Engineer: What is the target, and where is the site?

Analyst: It is a phage protein, possibly one domain of it. The site is mostly helical, spanning Leu37 to Asn62 and Met88 to Leu96 with an intervening loop.

Engineer: The target is: MKKDKIVLFIDGKEETFERDLAKNPLNLTDYTNAGYLTYASANFNKKEEIKPKDVDNIMEANIKFIVAYFQNQFTYDQCKNGLNPAFMNVLLPKLLEKAQGVVGGEEFPKK

The starting nanobody, numbered sequentially, is: QVQLQESGGGLVQAGGSLRLSCAASGSISSRIGEGWYRQAPGKQRELLASILSSGVISYADSVKDRFTISRDNAKNTVYLQINSLKPEDTAVYYCNSIRWADPDTIKRYWGQGTQVTVSS

Structure prediction before any mutation:
Amino acid sequence: MKKDKIVLFIDGKEETFERDLAKNPLNLTDYTNAGYLTYASANFNKKEEIKPKDVDNIMEANIKFIVAYFQNQFTYDQCKNGLNPAFMNVLLPKLLEKAQGVVGGEEFPKK
Amino acid sequence: QVQLQESGGGLVQAGGSLRLSCAASGSISSRIGEGWYRQAPGKQRELLASILSSGVISYADSVKDRFTISRDNAKNTVYLQINSLKPEDTAVYYCNSIRWADPDTIKRYWGQGTQVTVSS
Repeated sequence: MKKDKIVLFIDGKEETFERDLAKNPLNLTDYTNAGYLTYASANFNKKEEIKPKDVDNIMEANIKFIVAYFQNQFTYDQCKNGLNPAFMNVLLPKLLEKAQGVVGGEEFPKK
Repeated sequence: QVQLQESGGGLVQAGGSLRLSCAASGSISSRIGEGWYRQAPGKQRELLASILSSGVISYADSVKDRFTISRDNAKNTVYLQINSLKPEDTAVYYCNSIRWADPDTIKRYWGQGTQVTVSS
């Protein structure tokens, strides 16, 4: 089983946090959280007029999903202030794909 | 002012593939999200796929198995790979970008569209 990792810049240095899926398997809470974020993101793009509050709301949803996925090992503010935006482009889609059970290659149950 | 330029449309036989491109002007730091729409004559414009600055992607159910959105940040370009094309996919395809125009204003920008025509 692979470990998911996130690197946050906290108090001047990089901190690595993990979720070991062998010890803390994906569950229906993860599925539901991912579903909400995917739905909110799709609805965001459909709006005819997008307000700054809408941007704030979707960013908040992104961060809340990440914090919950990593089981509250770090706070919302630590994630918001410490996560490299470039890594979010890669990390968030991968975590959503796993949490929703989307077929892409390595899927459980593989064995 | 952001300008979007679509390319890659054309005439293709059923079962074929096309890769649509949408090159944007402006900085990607102002980018909030991008998407692909299509509109056939007499139909409403339909959202097909979207990708937000966070990287979160979504698809319309009608196309999720055949269409893939991606982006290349270095080229400020968003792509739509459209596979297994059917005559029903014939439409004008538009790209769209949502961006900060200034600290308090968000604007949605549209390209001029590119025609995709699928022959039987």

Analyst: All structures and binding outcomes here are computed, not measured. Replacements are in the nanobody, and the residues they contact are the target's.

Engineer: What does isoleucine 57 to tyrosine do, in CDR2?

Analyst: Computed binding goes up. Isoleucine has no steady contact, whereas the longer tyrosine packs against and hydrogen-bonds to target Glu97. This becomes the working design.

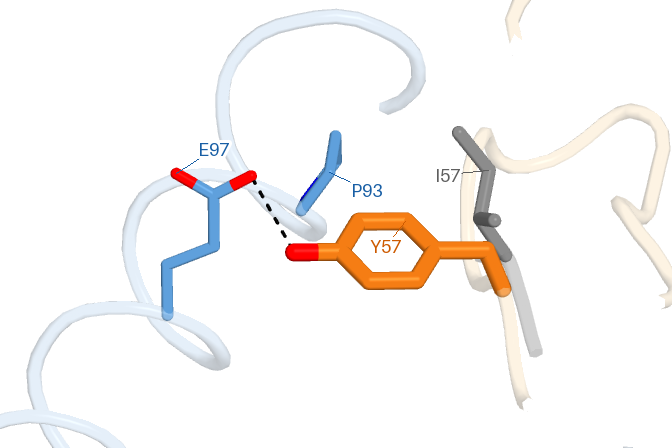
Isoleucine 57 to tyrosine near Pro93 and Glu97, with old side chains gray, new ones orange and target residues blue. Throughout, dashed lines are the polar contacts of just the one model drawn; the text follows the consensus of the predictions, so the two can differ.

Engineer: Serine 53 to asparagine and serine 54 to glycine?

Analyst: The mutant is predicted to bind much more weakly. Position 53 stays peripheral. Gly54 gains a backbone hydrogen bond to target Asn89 but loses serine's light contacts with Asn62, Met88 and Leu92, possibly leaving a gap.

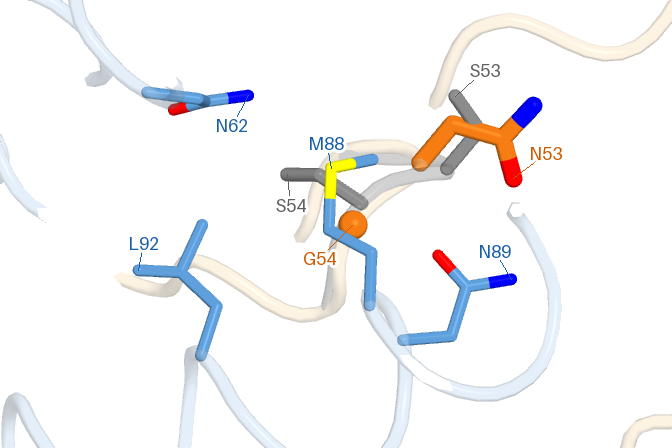
Serine 53 to asparagine and serine 54 to glycine near Asn62 and Asn89.

Engineer: Serine 58 to phenylalanine and arginine 108 to lysine?

Analyst: The calculation favors the pair, so both stay. Phe58 packs on target Ala42, which serine only grazes, plausibly burying more nonpolar surface. In CDR3, Lys108 keeps arginine's hydrogen bonds to the Asn45 and Lys47 backbone. Nanobody Asn96 gains a bond to Asn45, while Tyr57 loses its bond to Glu97.

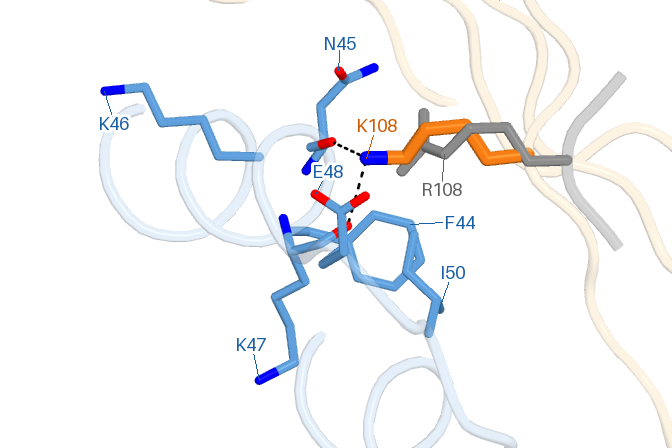
Arginine 108 to lysine near Asn45 and Lys47.

Engineer: Glycine 35 to threonine, serine 53 to glycine, isoleucine 106 to asparagine and lysine 108 to proline?

Analyst: Computed binding drops sharply, and no reliable complex emerges. Ile106 ordinarily packs on target Ile50, Lys51 and Pro52, which probably suit polar asparagine less, and proline cannot donate lysine's hydrogen bonds.

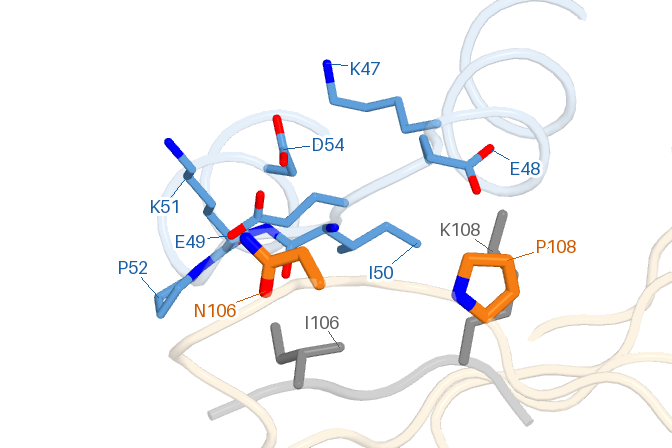
Isoleucine 106 to asparagine and lysine 108 to proline, overlaid on the earlier pose near Lys47 and Ile50.

Engineer: Isoleucine 32 to tyrosine, leucine 52 to glutamine, phenylalanine 58 to methionine and tryptophan 100 to methionine?

Analyst: This mutant underperforms in silico. Tyr32 adds packing on target Val55, Gln52 hydrogen-bonds to Ser41 and Asn62, and Met58 still meets Ala42. But Met100 loses tryptophan's broad contact with Pro52 and Val55, which may outweigh the gains.

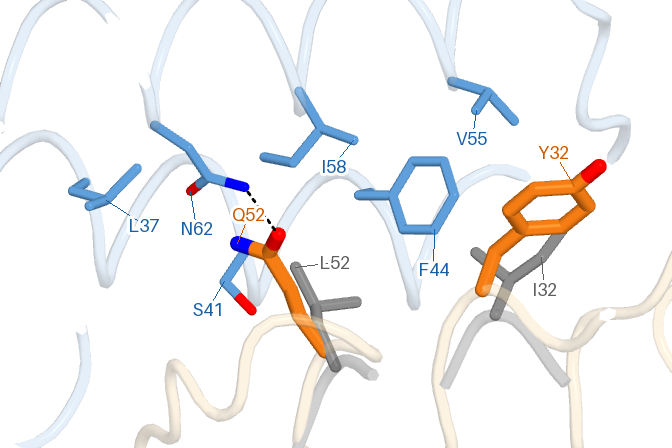
Leucine 52 to glutamine and isoleucine 32 to tyrosine near Ser41, Phe44 and Asn62.

Engineer: Glycine 55 to leucine, valine 56 to threonine, tyrosine 57 to phenylalanine and tryptophan 100 to histidine?

Analyst: They are strongly disfavored by the calculation, leaving the placement uncertain. Threonine brings a hydroxyl to where Val56 meets target Leu37, Leu92 and Leu96, and histidine shrinks the ring at 100. Either could hurt.

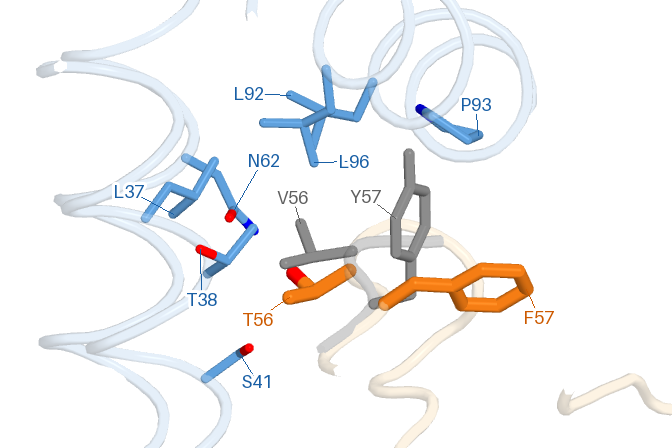
Valine 56 to threonine and tyrosine 57 to phenylalanine, overlaid on the earlier pose near Leu37 and Leu96.

Engineer: Serine 50 to leucine, glycine 55 to alanine, tyrosine 57 to leucine and tryptophan 100 to histidine?

Analyst: Predicted binding is far weaker, without a dependable pose. Leucine may crowd target Asn45, where little Ser50 fits. Trp100 is again missing, though its role is not isolated.

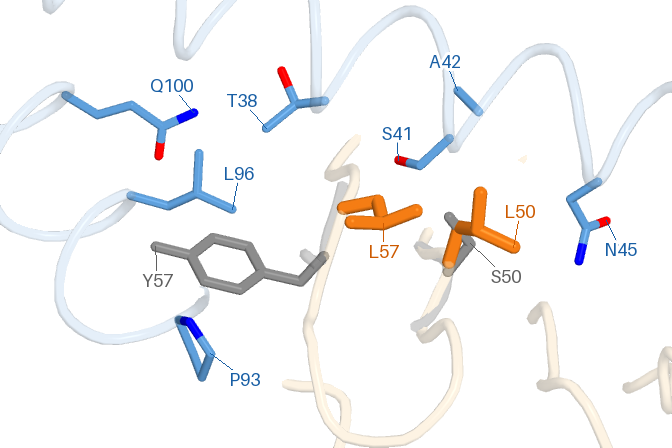
Tyrosine 57 to leucine and serine 50 to leucine, overlaid on the earlier pose near Asn45 and Leu96.

Engineer: Serine 50 to asparagine, leucine 52 to phenylalanine, glycine 55 to aspartate and isoleucine 106 to valine?

Analyst: These are predicted to diminish binding greatly, and no clear docking results. Phenylalanine may overfill Leu52's space among target Ser41, Phe44 and Ile58, while valine shortens the reach toward Ile50 and Pro52.

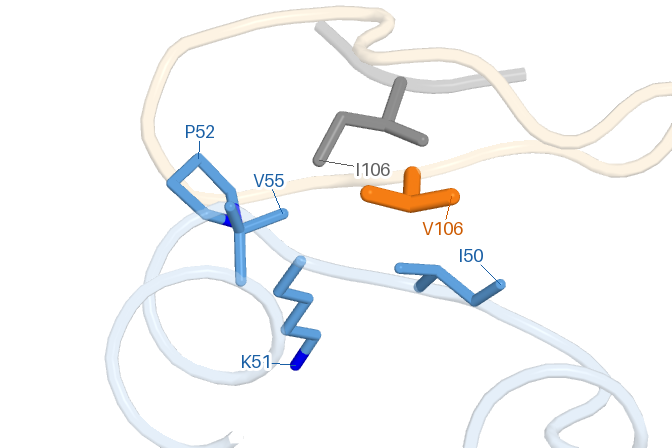
Isoleucine 106 to valine, overlaid on the earlier pose near Ile50 and Pro52.

Engineer: Glutamate 34 to glutamine, leucine 52 to serine, glycine 55 to methionine and tryptophan 100 to phenylalanine?

Analyst: The mutant underperforms badly in silico and cannot be placed with confidence. Two nonpolar contact residues, Leu52 and Trp100, shrink together, probably covering less of the target.

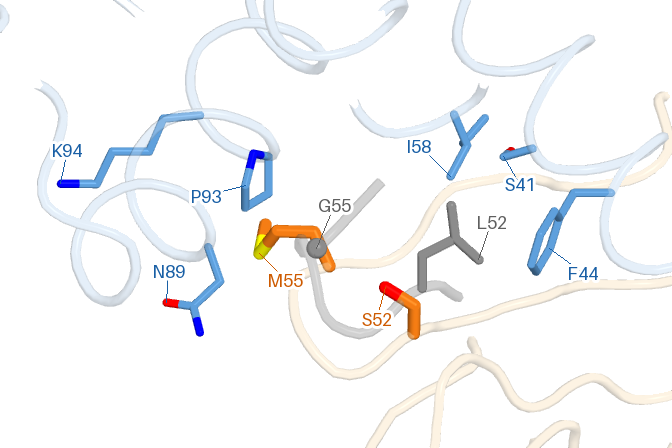
Glycine 55 to methionine and leucine 52 to serine, overlaid on the earlier pose near Phe44 and Pro93.

Engineer: Glycine 35 to leucine, aspartate 104 to tryptophan, isoleucine 106 to leucine and lysine 108 to serine?

Analyst: Computed binding goes far down, with no trustworthy arrangement. Serine is probably too short for Lys108's bonds to the target backbone, and the added bulk at 35 and 104 may not fit.

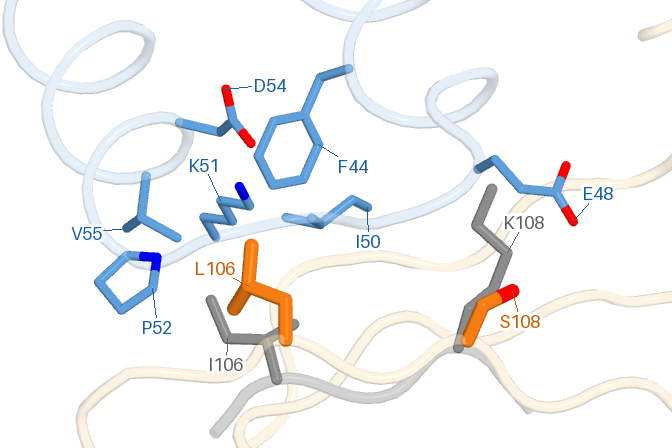
Isoleucine 106 to leucine and lysine 108 to serine, overlaid on the earlier pose near Ile50 and Pro52.

Engineer: Phenylalanine 58 to isoleucine, asparagine 96 to glutamine, isoleucine 106 to tyrosine and lysine 108 to leucine?

Analyst: The calculation heavily disfavors them and settles on no pose. Leucine cannot make Lys108's side-chain hydrogen bonds, and the longer glutamine may disturb Asn96's bond to target Asn45.

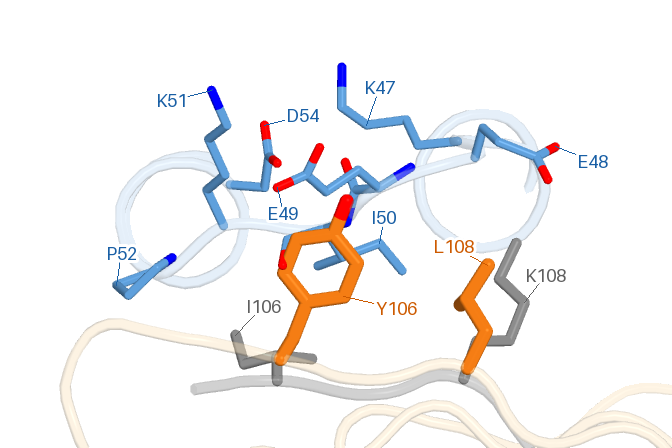
Isoleucine 106 to tyrosine and lysine 108 to leucine, overlaid on the earlier pose near Lys47 and Ile50.

Engineer: Glycine 33 to serine, in CDR1?

Analyst: It is predicted to bind more tightly and joins the working design. Glycine makes no lasting contact, while serine packs on target Phe44 and hydrogen-bonds to Asn45, apparently filling a small vacancy. Nanobody Leu52 gives up its Phe44 contact.

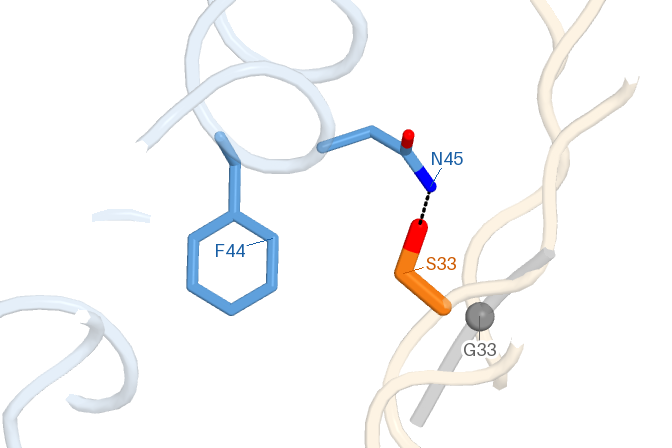
Glycine 33 to serine near Phe44 and Asn45.

Engineer: Glycine 55 to aspartate on its own?

Analyst: Computed binding goes down. Aspartate packs on target Pro93, which glycine only brushes, but nanobody Tyr57 loses its packing there. Placing a charge against nonpolar proline may also be costly.

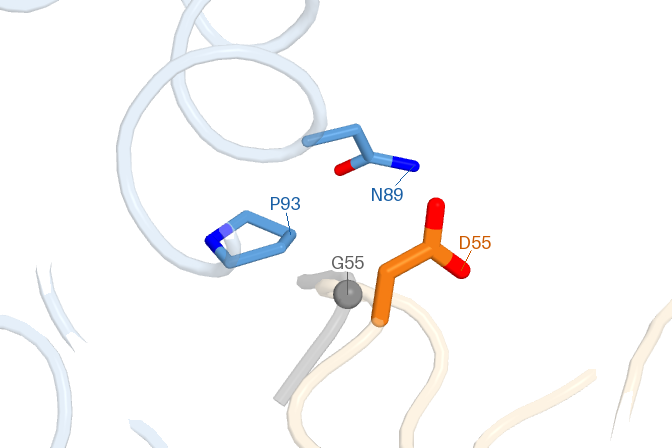
Glycine 55 to aspartate near Asn89 and Pro93.

Engineer: Serine 53 to arginine, serine 54 to threonine, glycine 55 to asparagine and tyrosine 57 to isoleucine?

Analyst: Together they outperform the working design in silico and are adopted. Thr54 keeps serine's hydrogen bond to target Asn62 and packs on Asn62 and Leu92 instead of Met88. Neutral Asn55 packs on Pro93 and bonds to the Asn89 backbone, which may offset losing Tyr57's packing on Pro93 and Leu96. Arg53 and Ile57 make little contact.

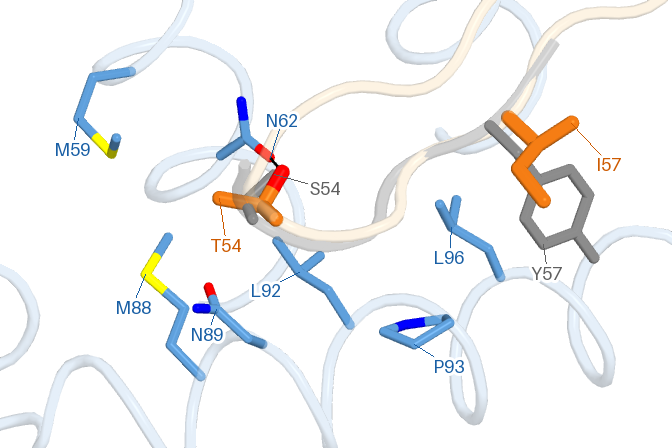
Serine 54 to threonine and tyrosine 57 to isoleucine near Asn62, Leu92 and Leu96.

Engineer: Aspartate 104 to glycine?

Analyst: Computed binding is essentially unchanged, so Asp104 stays. Both residues merely skim target Pro52, suggesting this side chain contributes little.

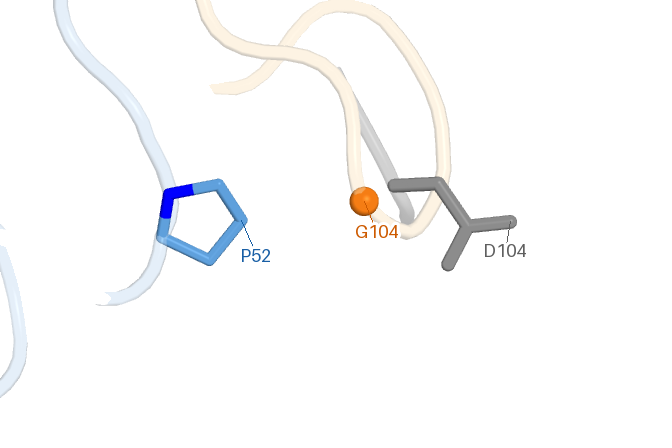
Aspartate 104 to glycine near Pro52.

Engineer: Leucine 52 to histidine and valine 56 to histidine?

Analyst: The pair is predicted to bind far more weakly. His56 retains valine's partners, but His52 loses target Ser41. Nanobody Thr54 also loses Asn62, and Asn55 its packing on Pro93. The polar rings probably fit poorly and shift CDR2.

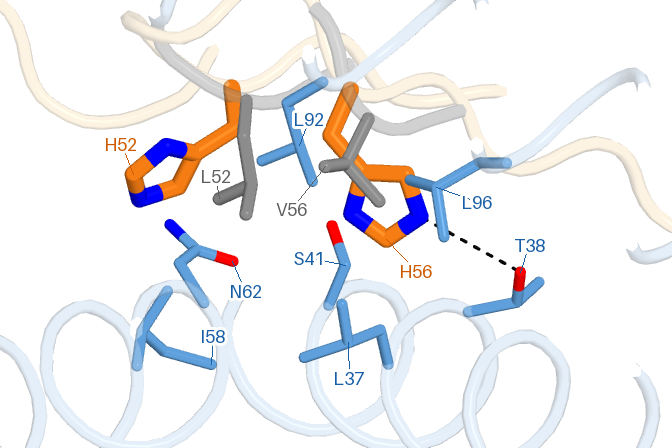
Valine 56 to histidine and leucine 52 to histidine near Leu37, Ser41 and Ile58.

Engineer: Leucine 52 to isoleucine?

Analyst: The calculation disfavors it. Isoleucine keeps target Ser41 but loses Ile58. With size and hydrophobicity matched, the position of the branch likely matters.

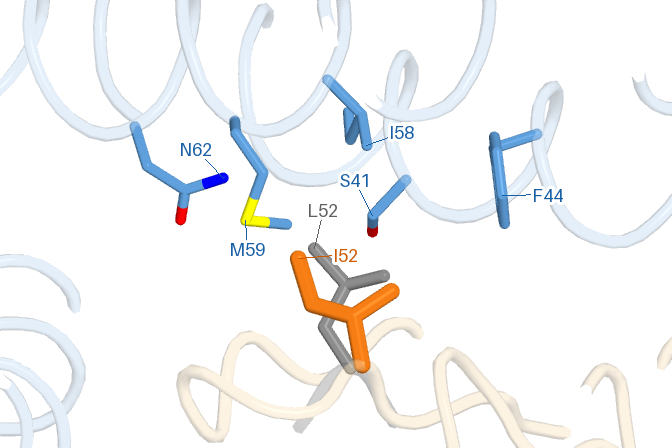
Leucine 52 to isoleucine near Ser41 and Ile58.

Engineer: Serine 33 to alanine?

Analyst: Predicted binding holds about level, and Ser33 remains. Alanine still packs on target Phe44 without the hydrogen bond to Asn45, so serine's advantage over glycine probably comes from filling space.

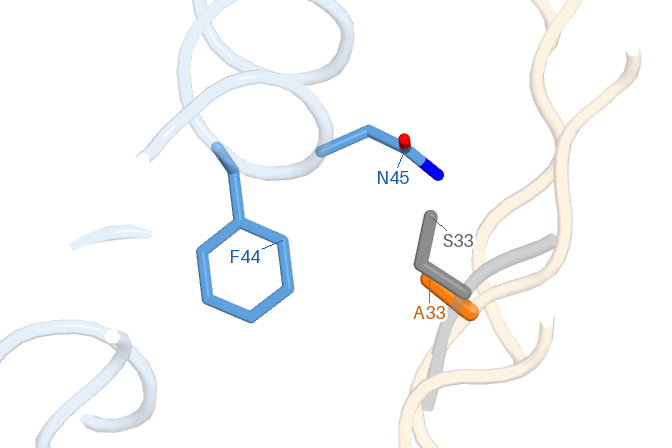
Serine 33 to alanine near Phe44 and Asn45.

Engineer: Which design is best overall?

Analyst: The one carrying Ser33, Arg53, Thr54, Asn55, Phe58 and Lys108, with Ile57 restored. It is predicted to bind far more tightly than the start, with a confidently modelled interface: QVQLQESGGGLVQAGGSLRLSCAASGSISSRISEGWYRQAPGKQRELLASILRTNVIFYADSVKDRFTISRDNAKNTVYLQINSLKPEDTAVYYCNSIRWADPDTIKKYWGQGTQVTVSS

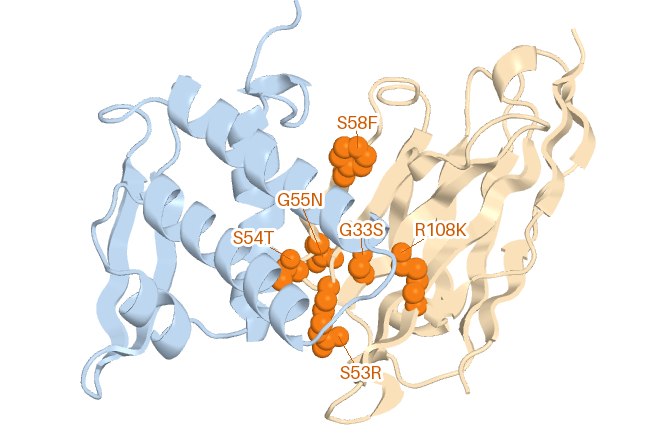
The final complex, target pale blue and nanobody pale orange, with side chains differing from the start as orange spheres.

Engineer: What does this target want from a binder?

Analyst: The predictions favor a small side chain at 33 against target Phe44, and leucine at 52 against Ser41 and Ile58. They also favor, on evidence from combined replacements, nonpolar packing by nanobody Val56 on Leu37 and Leu96, Phe58 on Ala42, and Trp100 and Ile106 around Pro52. Hydrogen bonds complete the modelled interface: nanobody Tyr37 and Asn96 to Asn45, Thr54 to Asn62, Asn55 to the Asn89 backbone, and Lys108 to the Asn45 and Lys47 backbone.

They argue against isoleucine at 52, aspartate at 55, paired histidines at 52 and 56, and replacing several established packing residues at once.